Engineer: The target is a DUF982 domain-containing protein from the Rhizobium/Agrobacterium group, possibly just one domain of it, and the binder is a nanobody.

Target sequence: MKNVICFPAHRQRIEIKRCAGNLDRLNGEAASRYWREEMRLLAARLSAIGMCEAEVSKQALLFTGAVMEEMQRAYAERAITAE

Starting nanobody: EVQLLESGGGLVQPGGSLRLSCAASGRTFSIFSMGWFRQAPGKGREFVATIIWSGGTAYYGDSVKGRFTISRDNSKNTAYLQMNSLRAEDTAVYYCAAATYPSIRYRSAEVYDYWGQGTQVTVSS

Structure prediction before any mutation:
């Protein structure tokens, strides 16, 4: 797990996996709308605990990267087990 | 909310080089990846390259691996495509594209929300 601090440690992995699963089921405009809302909610949570906008942006990028890594990992697992 | 402006196309001899640029403006903080697709006359749109904005990881189409390099300058919100060892079959209109969400289907044009106007690259003697 990357050093992402946008959630408590026990929620961090759960949220990454939830977002990865939702994006895997979406495409196009629906995926874009979904992700925009997720990033809005993340920014709101971090701002509420006093994080400045520059740091919120950094955390959003780190979280986004973690979601992409999880999507790649899950895809690789499915390809192996589908053999 | 994101506008993409391409530049750098033109006419070049086989074996030559060109560098394409794609400058993003608007809500650029939402960009997950930027890349290029190309379309030759009478053909479908083909994936060329994409770069993940946060980590700089690049992915390439099989036909351009080893010849093309995609890079980024985050301070200018600009992606670059360095095209070397150009061949006649590289002749196409090159479209810059941006995605605003993560996807493992980065080779598919449907993943990209925003598109540039296209720039012509012609490789001819």
């Amino acid at each position: 797990m990357k050093n992402v601090i946008c959630f408590p440690a026990h929620r961090q992995r759960i949220e990454i996996k939830r977002c990865a699963g939702n994006l895997d089921r979406l495409n196009g405009e629906a995926a874009s709308r979904y992700w925009r809302e997720e990033m809005r909610l993340l920014a709101a949570r971090l701002s509420a605990i006093g994080m400045c906008e520059a740091e919120v942006s950094k955390q959003a990028l780190l979280f986004t990267g973690a979601v992409m890594e999880e999507m790649q990992r899950a895809y690789a697992e499915r390809a192996i087990t589908a053999e | 909310e994101v506008q993409l402006l391409e530049s750098g196309g033109g006419l070049v001899q086989p074996g030559g080089s060109l560098r394409l640029s794609c400058a993003a403006s608007g809500r650029t903080f939402s960009i997950f990846s930027m890349g290029w697709f190309r379309q030759a006359p009478g053909k479908g749109r083909e994936f060329v390259a994409t770069i993940i904005w946060s980590g700089g990881t690049a992915y390439y189409g099989d036909s351009v691996k080893g010849r093309f390099t995609i890079s980024r300058d985050n301070s200018k919100n600009t992606a670059y495509l360095q095209m070397n060892s150009l061949r006649a079959e590289d002749t196409a209109v090159y479209y810059c594209a941006a995605a605003t969400y993560p996807s493992i289907r980065y080779r598919s044009a449907e993943v990209y929300d925003y598109w540039g106007q296209g720039t012509q690259v012609t490789v001819s003697s």

Where is the site?

Analyst: It spans two helical stretches of the target, L23 to R36 and L61 to R78, the first interrupted by a loop at L26, N27 and G28. Numbering is sequential along each chain, without an antibody scheme. Every structure and outcome here is a computed prediction, not an assay result.

At the start, the binder's CDR3 residues Y101, P102 and I104 lie against a largely nonpolar surface that includes target L23, W35, M68 and Y75. From CDR1, F32 rests on target T64 and M68. In CDR2, S54 touches target L61 and Y59 hydrogen-bonds to target Q72.

Engineer: What does T100S+D113P, in the binder's CDR3, do?

Analyst: Predicted affinity increases greatly, making this the best design so far. T100 only grazes target S32 and W35, whereas the smaller serine hydrogen-bonds to S32. Position 113 just brushes target S32 either way. Elsewhere, binder R105 gains a salt bridge and a backbone hydrogen bond with target D24, and binder E110 pairs backbone to backbone with target G28. Proline may stiffen CDR3 in a favorable shape, but neither change can be credited alone.

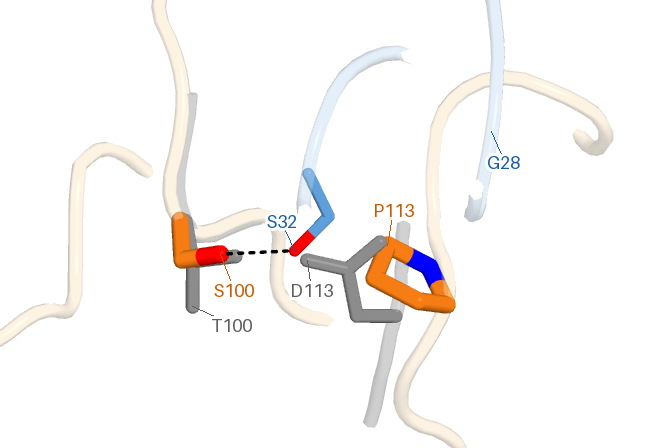
T100S+D113P near target G28 and S32, with old side chains gray, new ones orange and target residues blue. These views use one predicted model apiece and draw its polar contacts as dashes; only those that persist from model to model count as bonds in the text.

Engineer: Building on that, what about S103M+E110L in CDR3?

Analyst: Predicted affinity is about the same, so neither is kept. Methionine, like serine, only skims target M68 and M71. With L110, the backbone bond to target G28 disappears, and binder R105 loses its links to target D24 and L26. New packing by binder I52 on target M68 and P102 on target V67 may compensate.

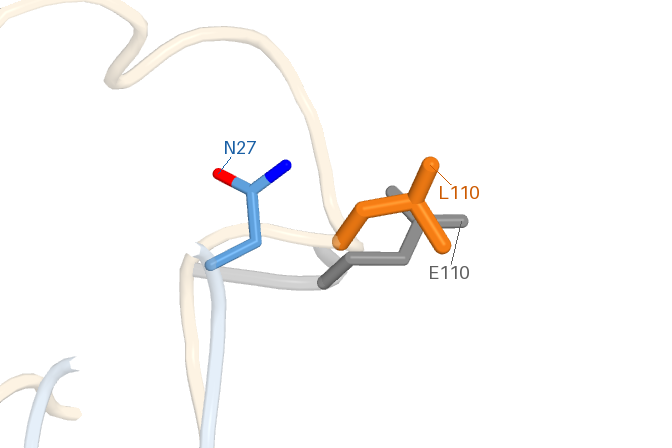
E110L beside target N27.

Engineer: And S54Q+Y101L, in CDR2 and CDR3?

Analyst: Predicted affinity decreases sharply, and no reliable binding pose emerges. In the best design so far, S54 has no stable contact, while Y101 lies against target L23, G28, A31 and W35 and hydrogen-bonds to the G28 backbone. Losing that broad ring is the likelier cause, though the changes come together.

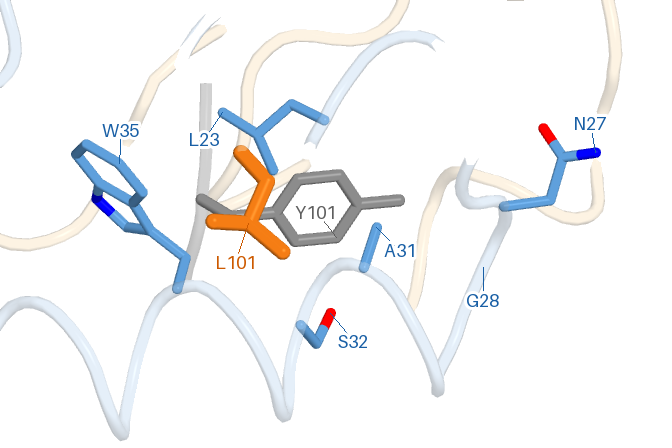
Y101L among target L23, N27, G28, A31, S32 and W35.

Engineer: How does R105H fare by itself?

Analyst: It decreases predicted affinity. This CDR3 arginine hydrogen-bonds to the backbone of target L23, D24 and L26 and forms a salt bridge with D24. Histidine merely brushes target Y75. Shorter and mostly uncharged, it probably cannot reach or satisfy that cluster of oxygen atoms.

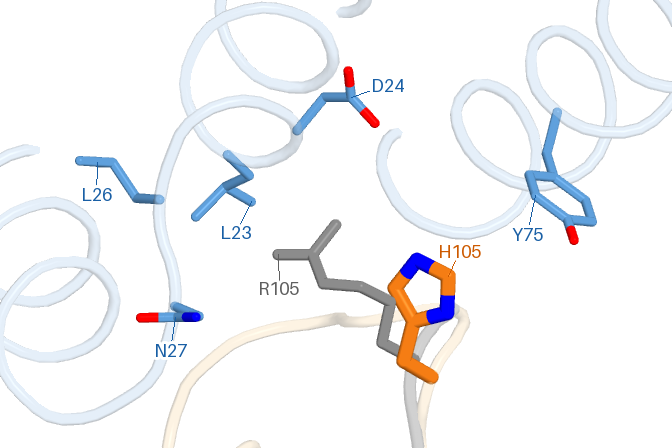
R105H with target L23, D24, L26, N27 and Y75.

Engineer: What happens with Y101W+P102I, side by side in CDR3?

Analyst: There is a large decrease in predicted affinity, and the binder cannot be placed with confidence. P102 normally nestles against target L23, W35, T64 and M68, next to Y101. Tryptophan may be too bulky, or isoleucine may undo a bend that proline holds; this step cannot separate the two.

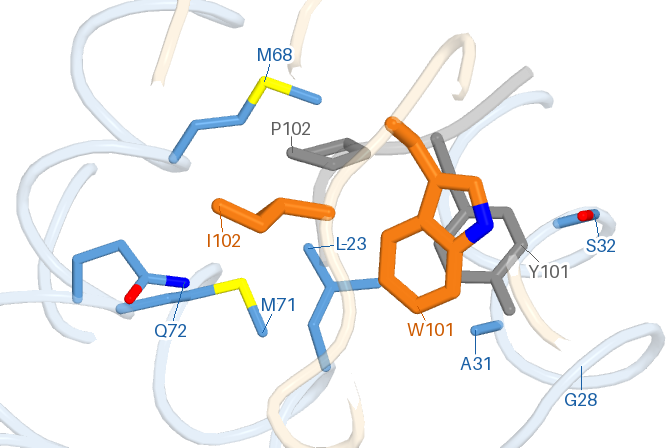
Y101W+P102I near target L23, G28, A31, S32, M68, M71 and Q72.

Engineer: What about two tyrosines in CDR3, S103Y+R105Y?

Analyst: Predicted affinity decreases steeply, leaving no trustworthy pose. Tyrosine cannot reproduce R105's salt bridge to target D24. A ring at 103, where serine lightly touches target M68 and M71, might also crowd the helix.

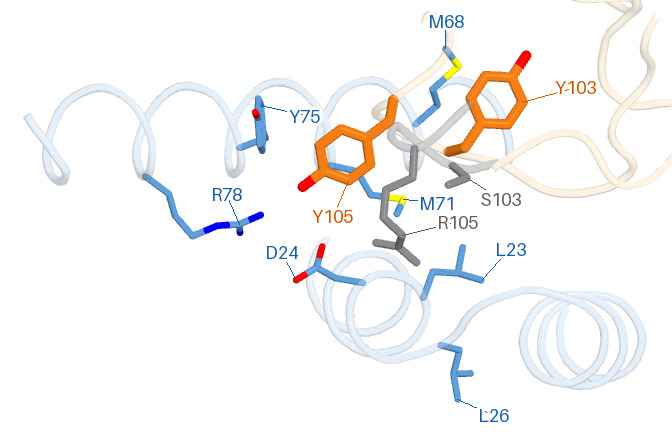
S103Y+R105Y with target L23, D24, L26, M68, M71, Y75 and R78.

Engineer: Over in CDR1, what does F32Y give?

Analyst: An increase in predicted affinity, and it joins the best design so far. Phenylalanine rests on target T64 and M68, tyrosine on T64 alone. The added hydroxyl makes no evident hydrogen bond, so the contacts do not explain the gain.

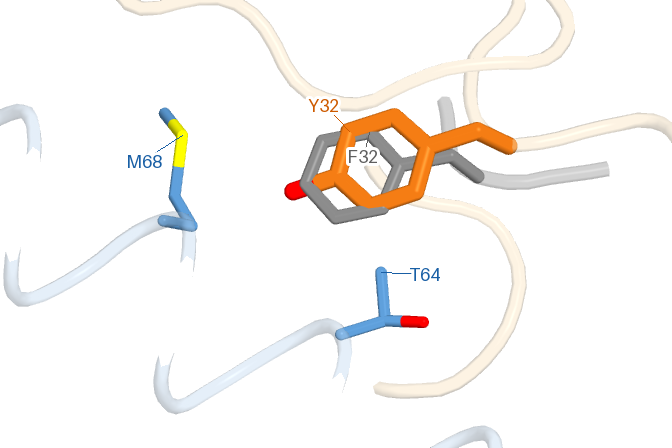
F32Y beside target T64 and M68.

Engineer: With Y32 in place, how does I104R in CDR3 do?

Analyst: Predicted affinity decreases. Isoleucine fits against target M68, M71, Q72 and Y75. Arginine keeps all but M68 and reaches target D24 for a salt bridge, but also approaches the positive target R78. Repulsion, and a charge on a mostly nonpolar patch, plausibly outweigh the new bridge.

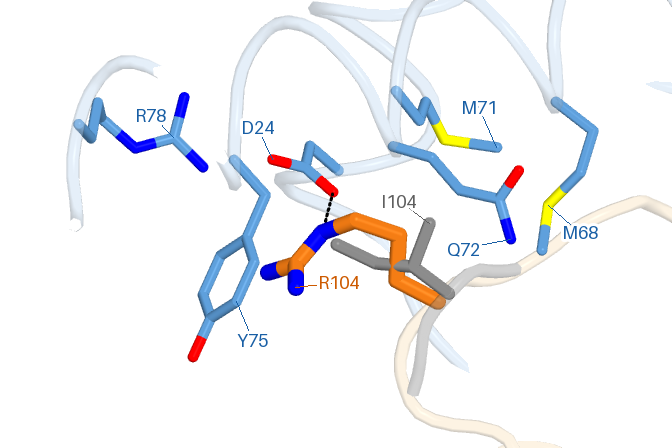
I104R among target D24, M68, M71, Q72, Y75 and R78.

Engineer: And S100R+P113V, both in CDR3?

Analyst: Predicted affinity hardly moves, so S100 and P113 stay. Serine here only brushes target S32 and W35, while arginine comes near the like-charged target R36. Valine keeps proline's contact with target G28 and adds E29. A hydrogen bond to target N27 passes from binder R105 to Y101. Small gains and losses may cancel.

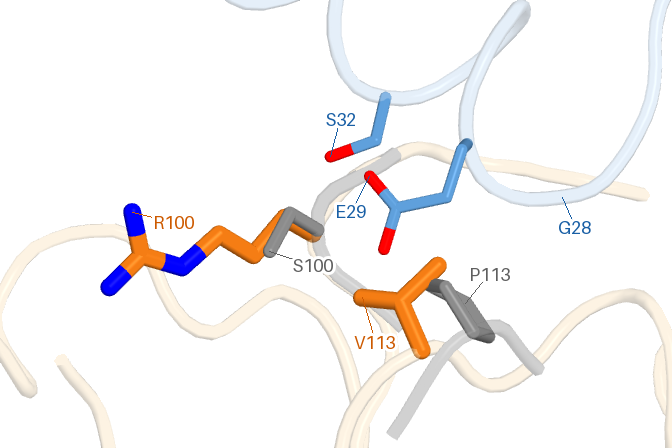
S100R+P113V near target G28, E29 and S32.

Engineer: What comes of Y101D+Y114A in the same loop?

Analyst: A large decrease in predicted affinity, with no dependable pose. Y114 only grazes target R36, but Y101 covers a patch running from target L23 to W35. Putting a small, charged aspartate against that largely nonpolar surface is probably the greater cost.

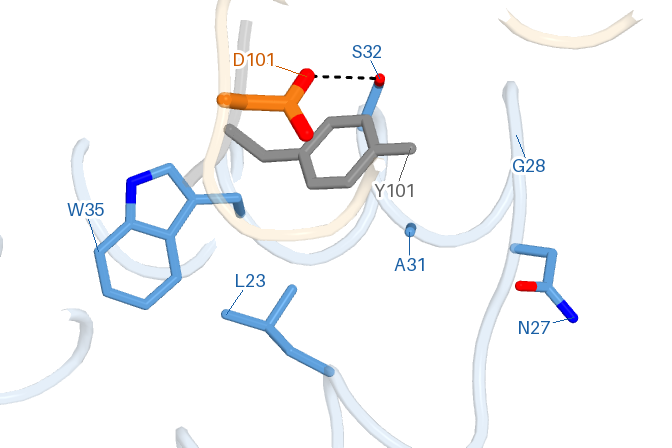
Y101D among target L23, N27, G28, A31, S32 and W35.

Engineer: How about Y32V+R105N, in CDR1 and CDR3?

Analyst: Predicted affinity decreases greatly. Valine still touches target T64, but asparagine holds none of R105's bonds to target D24, L26 and N27. Binder Y101, P102 and I104 also shed some packing, although P102 gains target V67. The lost arginine is a likely cause, and the smaller residue at 32 may add to it.

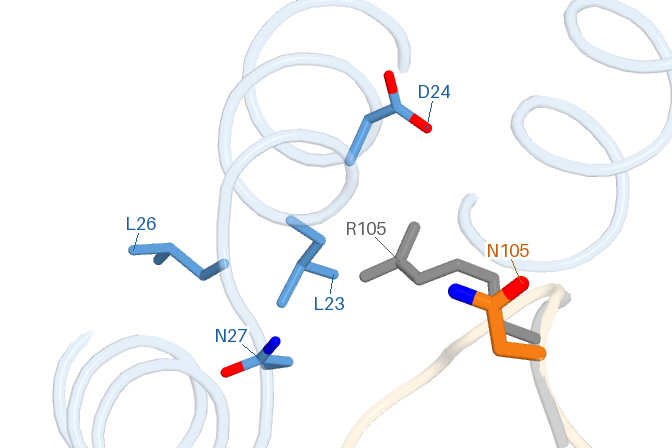
R105N with target L23, D24, L26 and N27.

Engineer: What does R27Q+E110K do in those same loops?

Analyst: It leaves predicted affinity essentially unchanged and is not kept. Glutamine removes the like-charge pairing of binder R27 with target R36 and makes no lasting contact. Lysine only skims target N27 and G28, where E110 has packing and a backbone bond. Either the effects offset or both are minor.

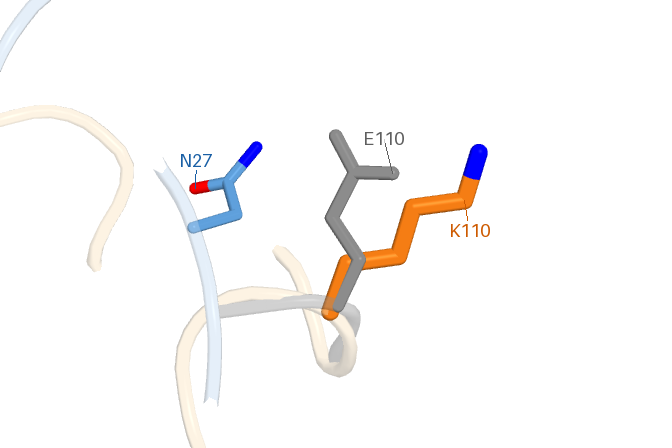
E110K beside target N27.

Engineer: And V111A alone, in CDR3?

Analyst: Predicted affinity holds level, and V111 remains. Both side chains sit at the fringe of target N27 and G28, so trimming valine probably costs little. Binder Y101 trades its packing on target N27 for a hydrogen bond there, which R105 loses.

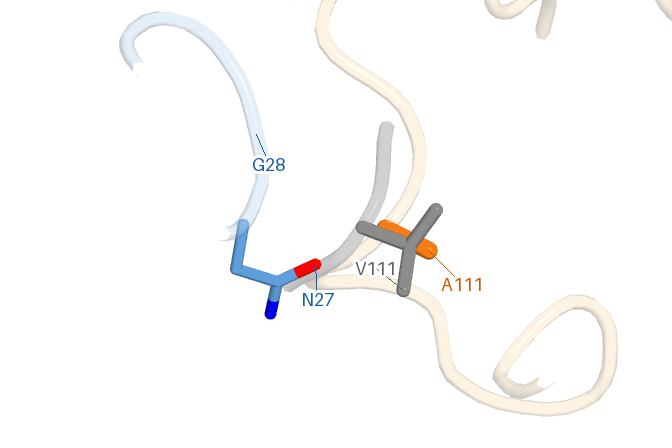
V111A near target N27 and G28.

Engineer: What about S54R+R105N, in CDR2 and CDR3?

Analyst: Predicted affinity decreases. Arginine at 54 lies against target L61 more fully than serine does, but N105 again finds no stable partner. The extra packing apparently cannot replace the bonds to target D24, L26 and N27.

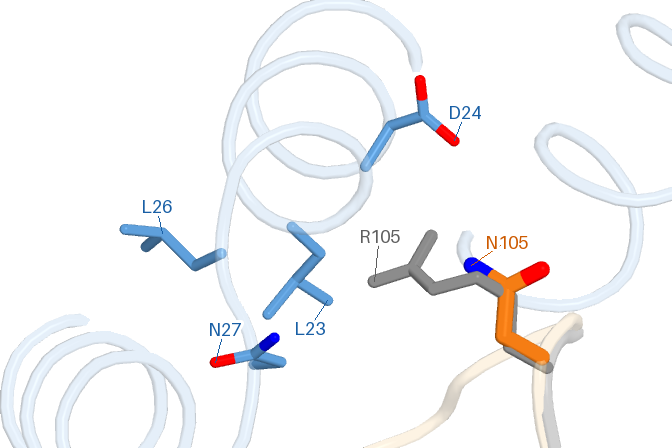
R105N alongside target L23, D24, L26 and N27.

Engineer: How does R27G+E110R turn out, in CDR1 and CDR3?

Analyst: No real shift in predicted affinity, so it is set aside. Glycine takes the binder's charge away from target R36. R110 gives up packing on target N27 but retains the bond to G28. That bond uses the backbone, which may be why reversing the charge is tolerated.

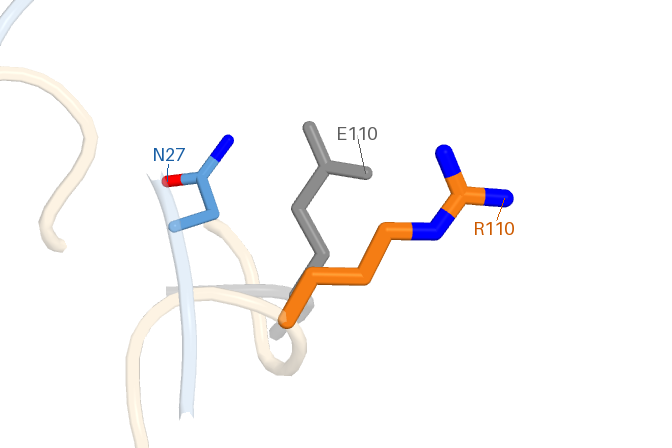
E110R beside target N27.

Engineer: And Y59F+P113R, in CDR2 and CDR3?

Analyst: The decrease in predicted affinity is large. Y59 only lightly touches target M68 and Q72, and phenylalanine just Q72. R113 swaps proline's packing on target G28 for a salt bridge with E29. Binder Y106 gains target M68, but Y101 loses target L23, N27 and G28. The new bridge seems to come at the price of a shifted CDR3, though neither change is isolated.

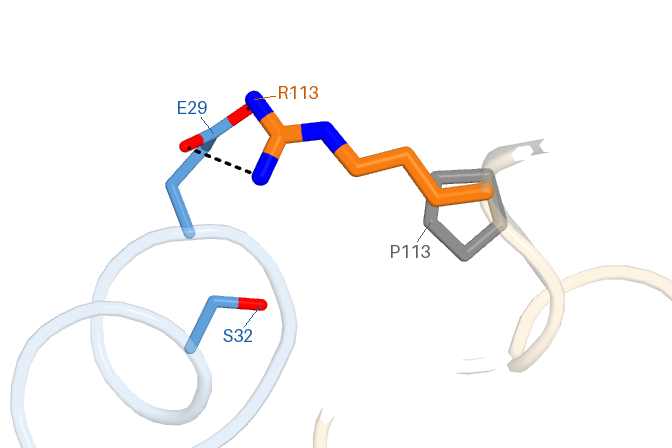
P113R near target E29 and S32, with the old binder laid onto the new pose.

Engineer: What does S33F+Y101F bring, in CDR1 and CDR3?

Analyst: Predicted affinity increases, and both enter the best design so far. S33 has no stable contact, whereas F33 lies on target M68, whose flexible, nonpolar side chain suits a ring. F101 loses target N27 and G28, hydrogen bond included, but keeps L23, A31, S32 and W35. That suggests the ring matters more than the hydroxyl. Binder Y106 gains target M68 as I104 leaves it, P102 gains target V67, and V111 bonds backbone to backbone with target G28. The credit belongs to the pair.

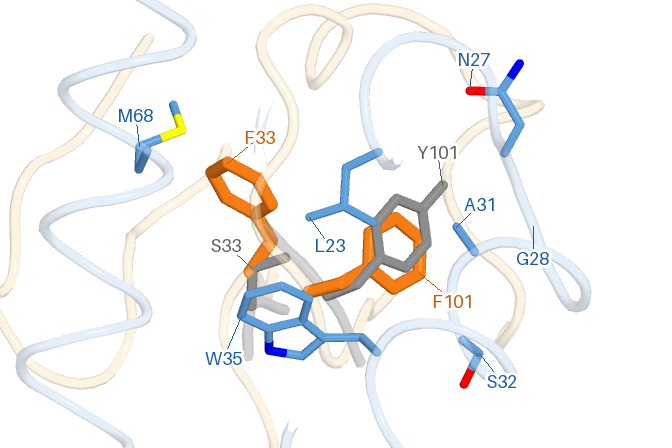
S33F+Y101F with target L23, N27, G28, A31, S32, W35 and M68.

Engineer: From there, what about Y106F in CDR3?

Analyst: Predicted affinity stays much the same, and Y106 is retained. Either ring rests on target M68, so the hydroxyl appears dispensable.

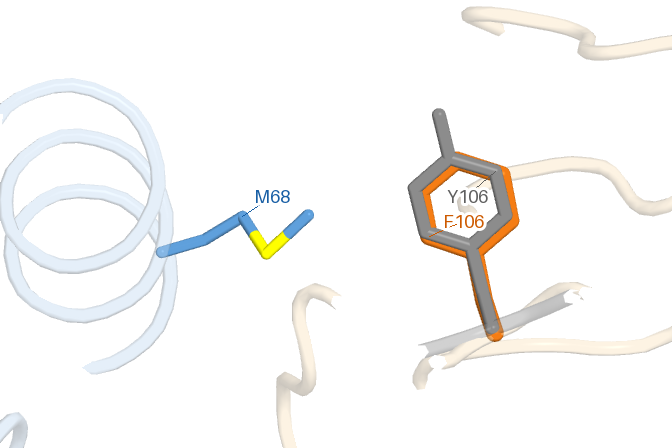
Y106F against target M68.

Engineer: Which design comes out best overall?

Analyst: The one carrying F32Y+S33F+T100S+Y101F+D113P. Its predicted affinity is far higher than the starting nanobody's, and its modelled interface is confident.

Final nanobody: EVQLLESGGGLVQPGGSLRLSCAASGRTFSIYFMGWFRQAPGKGREFVATIIWSGGTAYYGDSVKGRFTISRDNSKNTAYLQMNSLRAEDTAVYYCAAASFPSIRYRSAEVYPYWGQGTQVTVSS

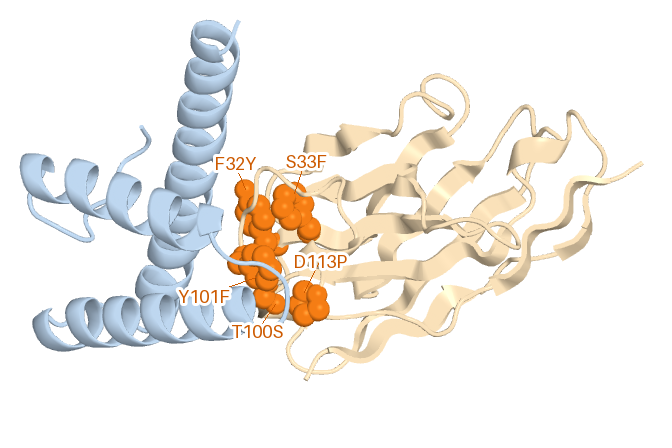
The whole final complex, with the target pale blue, the binder pale orange and side chains that differ from the start as orange spheres.

Engineer: So what does this target want from a binder?

Analyst: The predictions favor a nonpolar CDR3 core: phenylalanine or tyrosine at 101 against target L23, A31 and W35, proline at 102 between the helices, and isoleucine at 104 on target M71 and Y75. Beside it, they favor arginine at 105, long and positive enough to engage target D24 and the neighboring backbone. Rings at binder 32, 33 and 106 cover target M68, with Y32 also on T64. S100 and P113 help as a pair, while 27, 110 and 111 tolerate the replacements tried.

They disfavor replacing R105 and placing arginine at 104, near target R78. Leucine, aspartate or tryptophan at 101 also fares badly, though each comes with a second change. Nor is a new salt bridge enough: designs gaining one through 104 or 113 lose packing and decrease in predicted affinity.